# Mutating a minibinder against a bacterial cupin domain, position by position

The starting design was a largely helical, 89-residue minibinder that lay across the strands and neighbouring loops of an (S)-ureidoglycine aminohydrolase cupin domain-containing protein from Pseudomonadota.

Target sequence: MDVSSITDAFAPSGEPTQYRVSPEKLISGDPLHTLTPGFASPCGRFSTGIWESTPGCWHVAYTEAEYCEILAGISVITDLDGNRKTLRAGHRFVIPPGFRGTWEVVEHTRKIFVAYDEQPPE

Starting binder: NRNRRLMSRKEILEAVVRLVEKEGIIPQDLFSYRTRRRVQRRFENTRAEDVREVIKEVERDPKLDQNTKNKAKFILRFILKLAERRERQ

Predicted structure:
């Protein structure tokens, strides 16, 4: 195996796709998401991409661990108790599996993410 | 057919629209291994040719809104890659 097997982690592997959250999850605004897939391992447990959204707020619930780095914009993530984190360009963080709360885009946000499914086989 | 039934193009279309409209699947959900495996199993009996045609049918369907079209096409492209892999074996 040589260096040609080493790929750009976030080079697009498919077409960017625009979509809106389900109405049940929407809290405010009219956020428009764009997702650009990157790498995916053969087993499917490890994958990457680029995500962005216009302003708005919606409910989130994470089942996988997700590493994120904010590339641009301003977002606020809030847990079920109302505690907040403001996320800006350069912030690097992990959303753990099981996290539930809200994501608000205050200023058009662009991020990279890495998703990993750490659930053991049953 | 070896006692297996292929999904028809109509069945593929109906199933992917149900994933989007009834189950609320969005493109980001396909980055969850559990969701990816569930979709893989639901569409395991499909031919790549039929999936390619359903993608075209979704694109031109005047009854589907653009948000549903975009989500459905993303899912169908994932399904297409799986079908193509099966057919290369």
């Amino acid at each position: 195996m040589d260096v040609s097997s080493i790929t750009d982690a976030f080079a697009p592997s498919g077409e960017p796709t625009q979509y809106r959250v389900s109405p049940e999850k929407l809290i405010s605004g009219d956020p428009l998401h764009t997702l650009t897939p990157g790498f995916a391992s053969p087993c499917g447990r490890f994958s990457t991409g680029i995500w962005e959204s216009t302003p708005g707020c919606w409910h989130v619930a994470y089942t996988e661990a997700e590493y994120c780095e904010i590339l641009a914009g301003i977002s606020v993530i809030t847990d079920l108790d109302g505690n907040r984190k403001t996320l800006r360009a350069g912030h690097r963080f992990v959303i753990p599996p099981g996290f539930r709360g809200t994501w608000e885009v205050v200023e058009h946000t662009r991020k990279i993410f890495v998703a990993y499914d750490e659930q053991p086989p049953e | 057919n070896r006692n297996r039934r292929l999904m028809s193009r109509k069945e593929i279309l109906e199933a992917v629209v149900r994933l989007v409209e009834k189950e609320g699947i969005i493109p980001q959900d396909l980055f969850s291994y559990r969701t990816r495996r569930r979709v893989q199993r639901r569409f395991e009996n499909t031919r790549a040719e039929d999936v390619r045609e359903v993608i075209k049918e979704v694109e031109r369907d005047p009854k589907l809104d653009q948000n549903t079209k975009n989500k459905a096409k993303f899912i169908l492209r994932f399904i297409l890659k799986l079908a193509e892999r099966r057919e290369r074996q």

Every structure here, like every gain, loss or tie in binding, was computed rather than measured.

Binder F31, in helix 2, sat against target L35, P37, S47 and F113, while binder I26 and P27 rested on target Y19. From helix 5, F74 covered target T17, L35 and P37, and binder N67, N70 and K71 hydrogen-bonded to the target backbone at Q18 and R20. In helix 3, Y33 lay against target C43, G44, R45 and D117, and its neighbour R34 reached target Q119. This design was the initial baseline.

## 1. Q89R

From what the model said, Q89R likely had no effect on binding. The binder's C-terminal residue made no lasting contact with the target as either glutamine or arginine, so the added charge had no obvious partner. Some contacts shifted elsewhere, but the baseline stayed as it was.

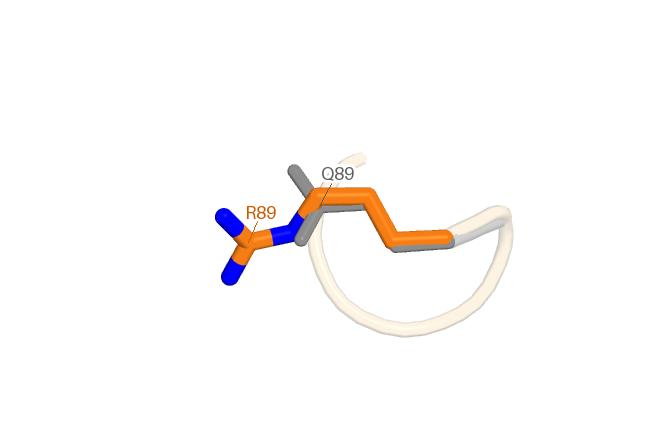
Q89R, with the old binder laid onto the new pose, the old side chain gray and the new one orange; target residues, otherwise blue, are too distant to be drawn. Each close-up shows one of several predicted models, with close polar atoms joined by dashes; the text counts only contacts that most of the models share.

## 2. S32Y

With S32Y, the binder was predicted to grip the target about the same. This loop serine had only grazed target T63 and E64, whereas tyrosine lay against E64 and A115 and hydrogen-bonded to E66. The cost of fitting a large ring beside acidic groups may have cancelled the benefit of those contacts. The mutation was not kept.

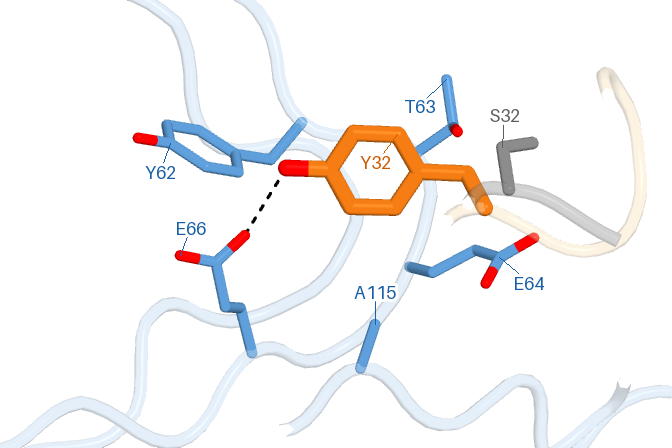
S32Y beside target Y62, T63, E64, E66 and A115.

## 3. F31M

Predicted binding under F31M was improved. Methionine kept the phenylalanine's hydrophobic contacts with target L35 and F113, gave up its packing against P37 and S47, and formed a hydrogen bond from its own backbone to S47. Elsewhere, the backbone of binder Y33 bonded to target E64, and binder K81 to the backbone of target S13.

A flexible, unbranched side chain plausibly let helix 2 settle onto the sheet more comfortably than a rigid ring had. F31M entered the baseline.

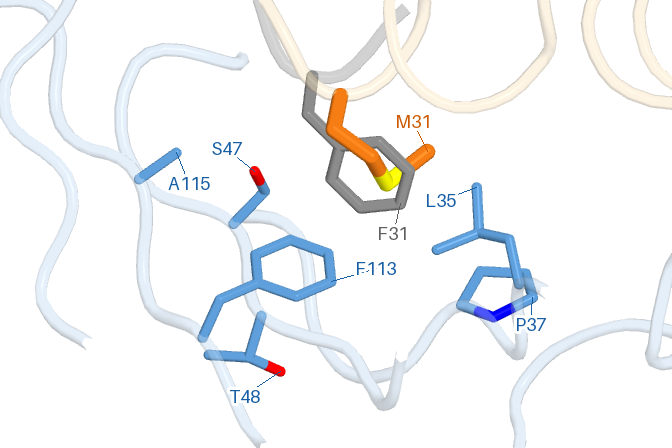
F31M among target L35, P37, S47, T48, F113 and A115.

## 4. N67E

According to the model, N67E likely diminished binding by a wide margin. Like the asparagine, this helix 5 glutamate hydrogen-bonded to the backbone of target R20, and it also touched Y19. However, binder K71 lost its own bond to the R20 backbone.

An amide can both donate and accept hydrogen bonds, while a carboxylate only accepts. The longer, charged side chain may have upset the arrangement along this stretch of backbone. N67 stayed.

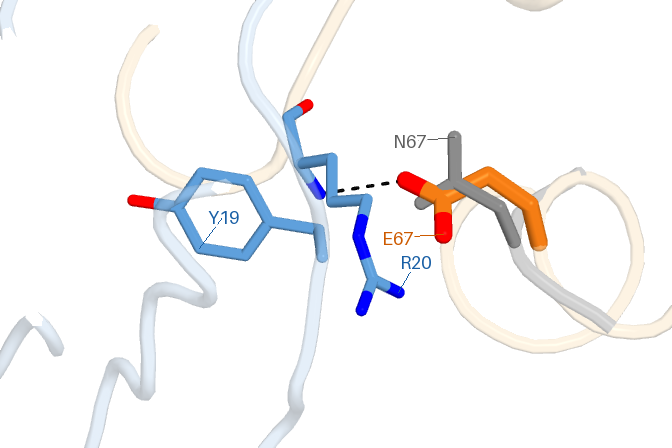
N67E next to target Y19 and R20.

## 5. M31L

With M31L, the binder's modelled grip was far worse. Leucine still touched target F113, but the contact with L35 and the backbone bond to S47 disappeared, as did the bond from binder K81 to target S13. Although the two residues are similar in size and hydrophobicity, leucine is shorter and branched, and it probably could not span the patch in the same way. The baseline kept methionine.

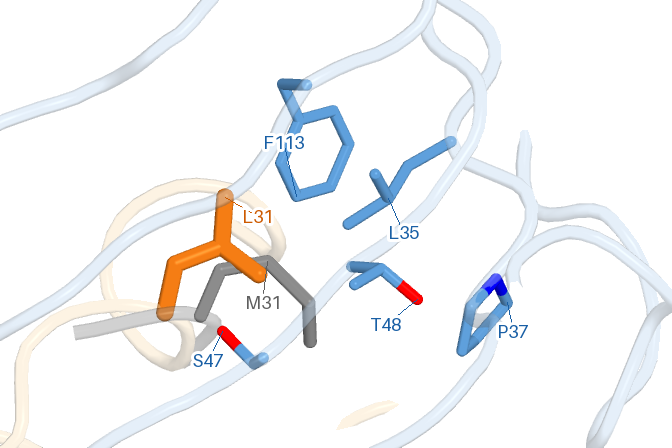
M31L with target L35, P37, S47, T48 and F113.

## 6. P27F

Computed binding under P27F was severely impaired. Proline in helix 2 had rested against the ring of target Y19. The mutant could not be placed reliably on the target, so there were no trustworthy new contacts to interpret. Extra bulk and the loss of proline's backbone constraint were both possible causes. P27 remained.

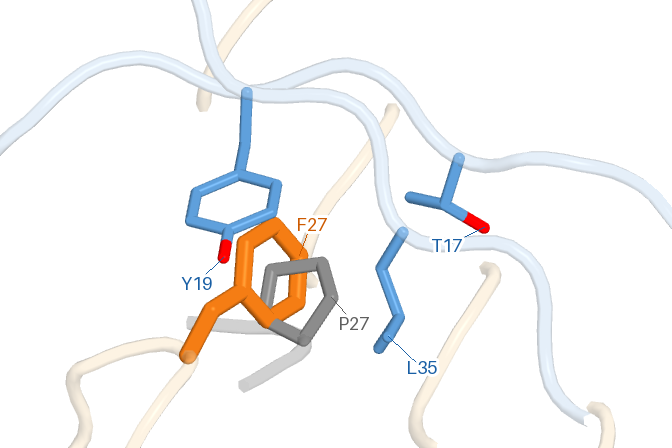
P27F near target T17, Y19 and L35.

## 7. R34Y

The model indicated that R34Y likely weakened binding greatly. In the baseline, this helix 3 arginine formed a salt bridge with E122 at the target's C-terminus, whereas tyrosine lay against target D117. A bridge to a chain end is often worth little, so the trouble may have been fitting a rigid aromatic ring beside this acidic segment. The mutation was dropped.

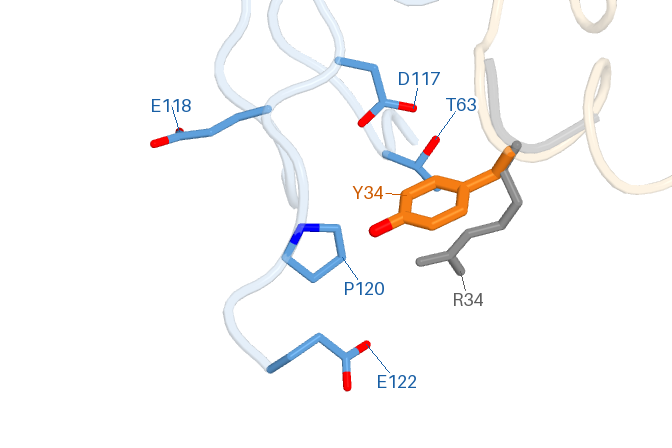
R34Y alongside target T63, D117, E118, P120 and E122.

## 8. I26F

With I26F, the binder was expected to hold the target far less well. From the loop just before helix 2, phenylalanine kept the isoleucine's contact with target Y19 and also reached S22. No lost contact explained the drop, though the larger side chain may have crowded this edge of the interface. The baseline was unchanged.

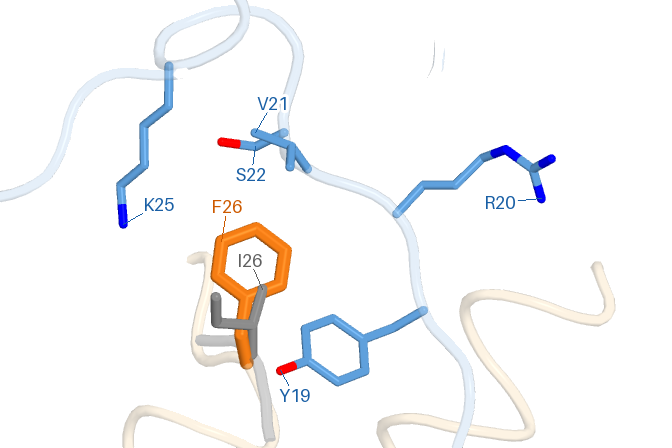
I26F beside target Y19, R20, V21, S22 and K25.

## 9. Q28K

Under Q28K, predicted binding was improved. The helix 2 glutamine had only brushed target Y19, L35 and W51. Lysine lay against target F113 and formed a salt bridge with E66, while binder R34 picked up a hydrogen bond to target Q119.

Lysine seemed to suit this mixed surface, offering a hydrocarbon stem to the aromatic ring and a charged tip to the carboxylate. That apparently outweighed any repulsion from nearby target K111. The baseline became Q28K/F31M.

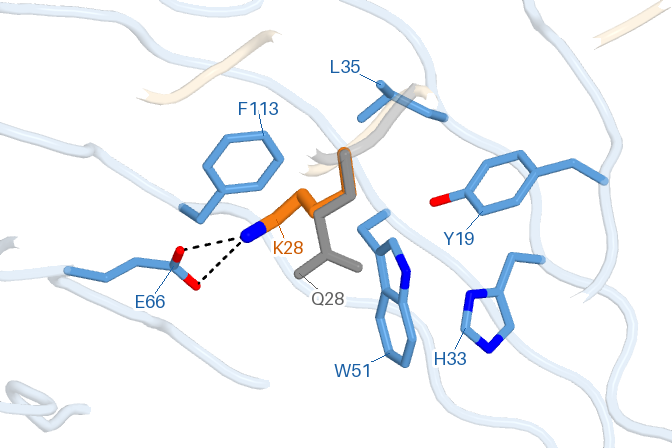
Q28K among target Y19, H33, L35, W51, E66 and F113.

## 10. P27L

Going by the model, P27L likely diminished binding sharply. Leucine touched target T17 as well as Y19, but binder I26 lost its hold on Y19, and binder R34 its bond to target Q119. Taken with P27F, this suggested that proline's compact shape or fixed backbone helped position its neighbours, which a larger hydrophobic residue could not do. Proline was retained.

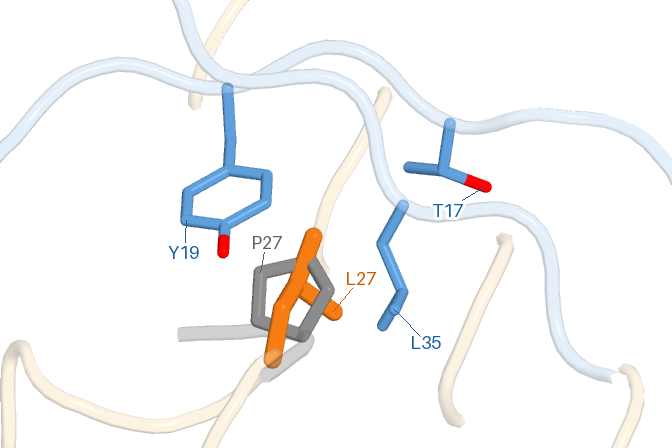
P27L with target T17, Y19 and L35.

## 11. Y33D

With Y33D, the computed grip on the target was far worse. Aspartate kept the tyrosine's contacts with target G44, R45 and D117 and its backbone bond to E64, and binder S32 and R36 even gained contacts. However, it put a negative charge close to target D117. Repulsion, perhaps along with the loss of the broad ring surface, was the likely cost. Y33 stayed.

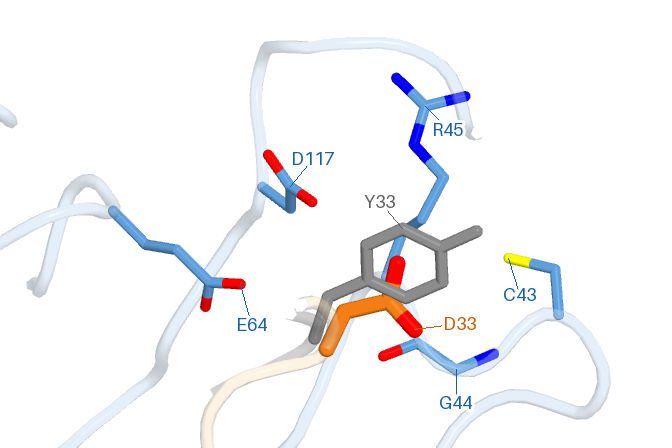
Y33D against target C43, G44, R45, E64 and D117.

## 12. R34L

Modelled binding under R34L was preserved. In this baseline, arginine formed a salt bridge with target D117 and a hydrogen bond to Q119, and leucine exchanged them for a nonpolar contact with P121. The positive charge therefore looked dispensable, which supported reading R34Y as a problem of shape. With no clear gain, the baseline kept arginine.

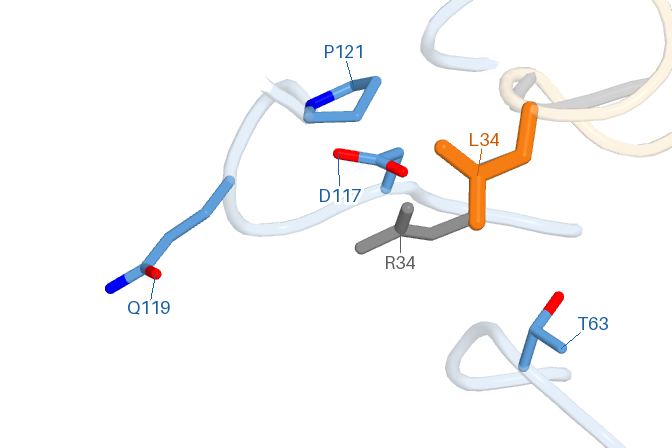
R34L near target T63, D117, Q119 and P121.

## 13. F74I

From what the model said, F74I likely cost a great deal of binding. Phenylalanine had stretched from helix 5 across target T17, L35 and P37. With isoleucine, no dependable bound arrangement emerged, so the new contacts were unknown. A shorter, beta-branched side chain may have been unable to cover that patch. The mutation was discarded.

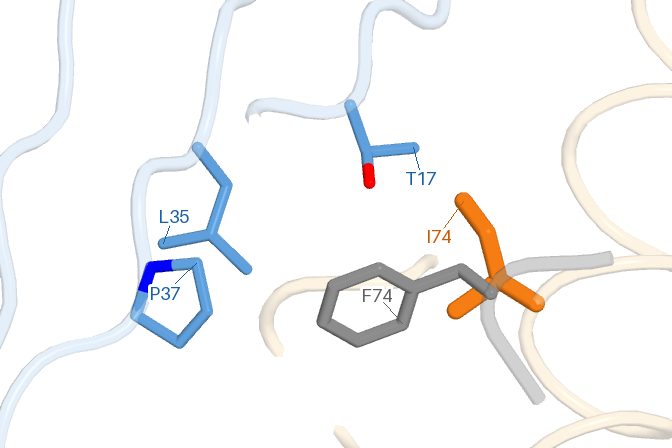
F74I beside target T17, L35 and P37.

## 14. K28L

With K28L, the binder was predicted to grip the target worse. Leucine nestled against target W51 and F113 and removed the like-charge pairing with K111, but it gave up the salt bridge to E66. Hydrophobic contact alone apparently did not replace that interaction, so lysine stayed in the baseline.

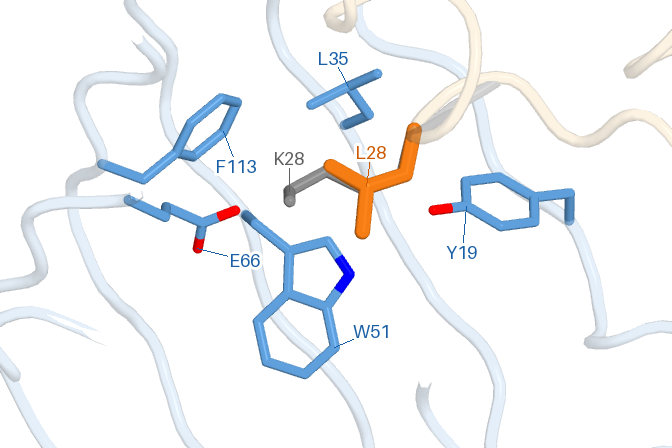
K28L among target Y19, L35, W51, E66 and F113.

## 15. N70Y

Expected binding under N70Y was heavily impaired. The helix 5 asparagine had hydrogen-bonded to the backbone of target Q18, whereas tyrosine only skimmed T17 and Q18. Tyrosine carries its polar group much farther out, and it probably could not stand in for a short amide next to the strand. N70 was kept.

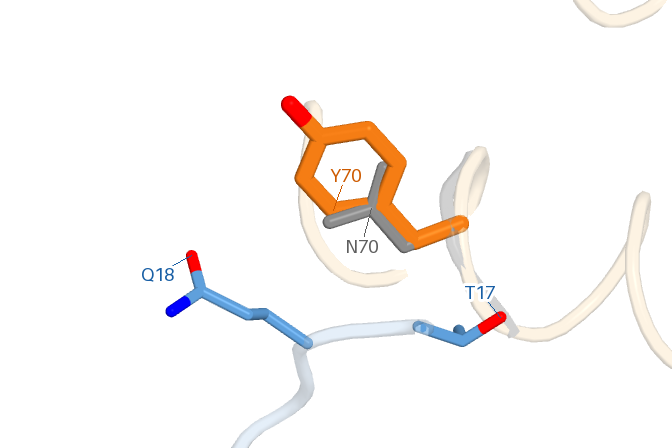
N70Y next to target T17 and Q18.

## 16. I26V

According to the model, I26V likely enhanced binding. Valine rested on target Y19 just as isoleucine had, and the only added contact lay elsewhere, between binder R34 and target T63. The contacts did not clearly explain the gain, but together with I26F it suggested that a smaller side chain fitted this loop position better. I26V was carried forward.

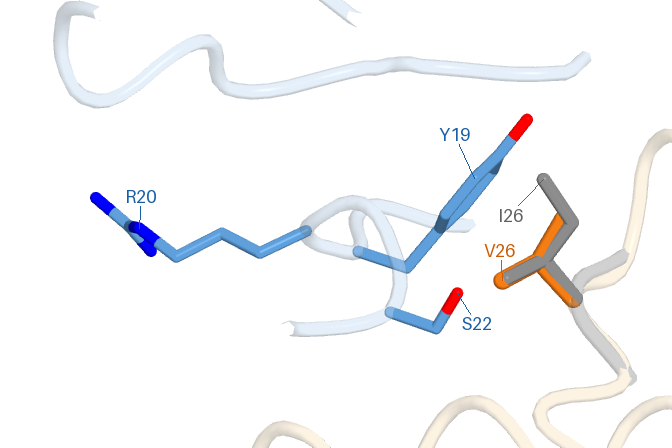
I26V with target Y19, R20 and S22.

## The resulting design

The best design overall was I26V/Q28K/F31M. It was predicted to bind far better than the start, and its interface was modelled with confidence.

Final sequence: NRNRRLMSRKEILEAVVRLVEKEGIVPKDLMSYRTRRRVQRRFENTRAEDVREVIKEVERDPKLDQNTKNKAKFILRFILKLAERRERQ

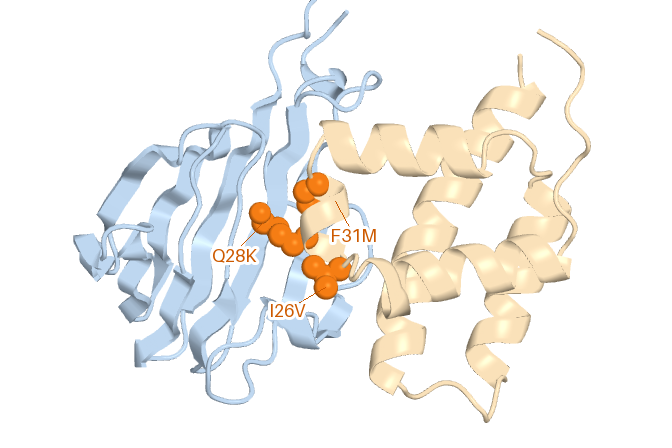
The whole final complex, with the target pale blue, the binder pale orange and the side chains of I26V/Q28K/F31M as orange spheres.

## What this target wants from a binder

The predictions favored closely fitted nonpolar side chains over the target's sheet. Target Y19 was best matched by a small valine at binder position 26 and proline at 27. Flexible methionine at binder position 31 suited target L35 and F113, and phenylalanine at 74 suited target T17, L35 and P37.

Around that core, they favored lysine at binder position 28 to pair with target E66, and short amides at 67 and 70 which, with binder K71, bonded to the target backbone at Q18 and R20. Tyrosine at binder position 33 covered target G44, R45 and D117. There was more freedom at binder positions 32 and 89, and position 34 accepted leucine as well as arginine.

On the binder, the predictions argued against extra bulk at 26, 27 and 70, branched replacements at 31 and 74, acidic residues at 33 and 67, tyrosine at 34, and trading the charge at 28 for leucine. Touching more of the target was not enough in itself: the favored side chains appeared to match the local shape and charge while leaving their neighbours in place.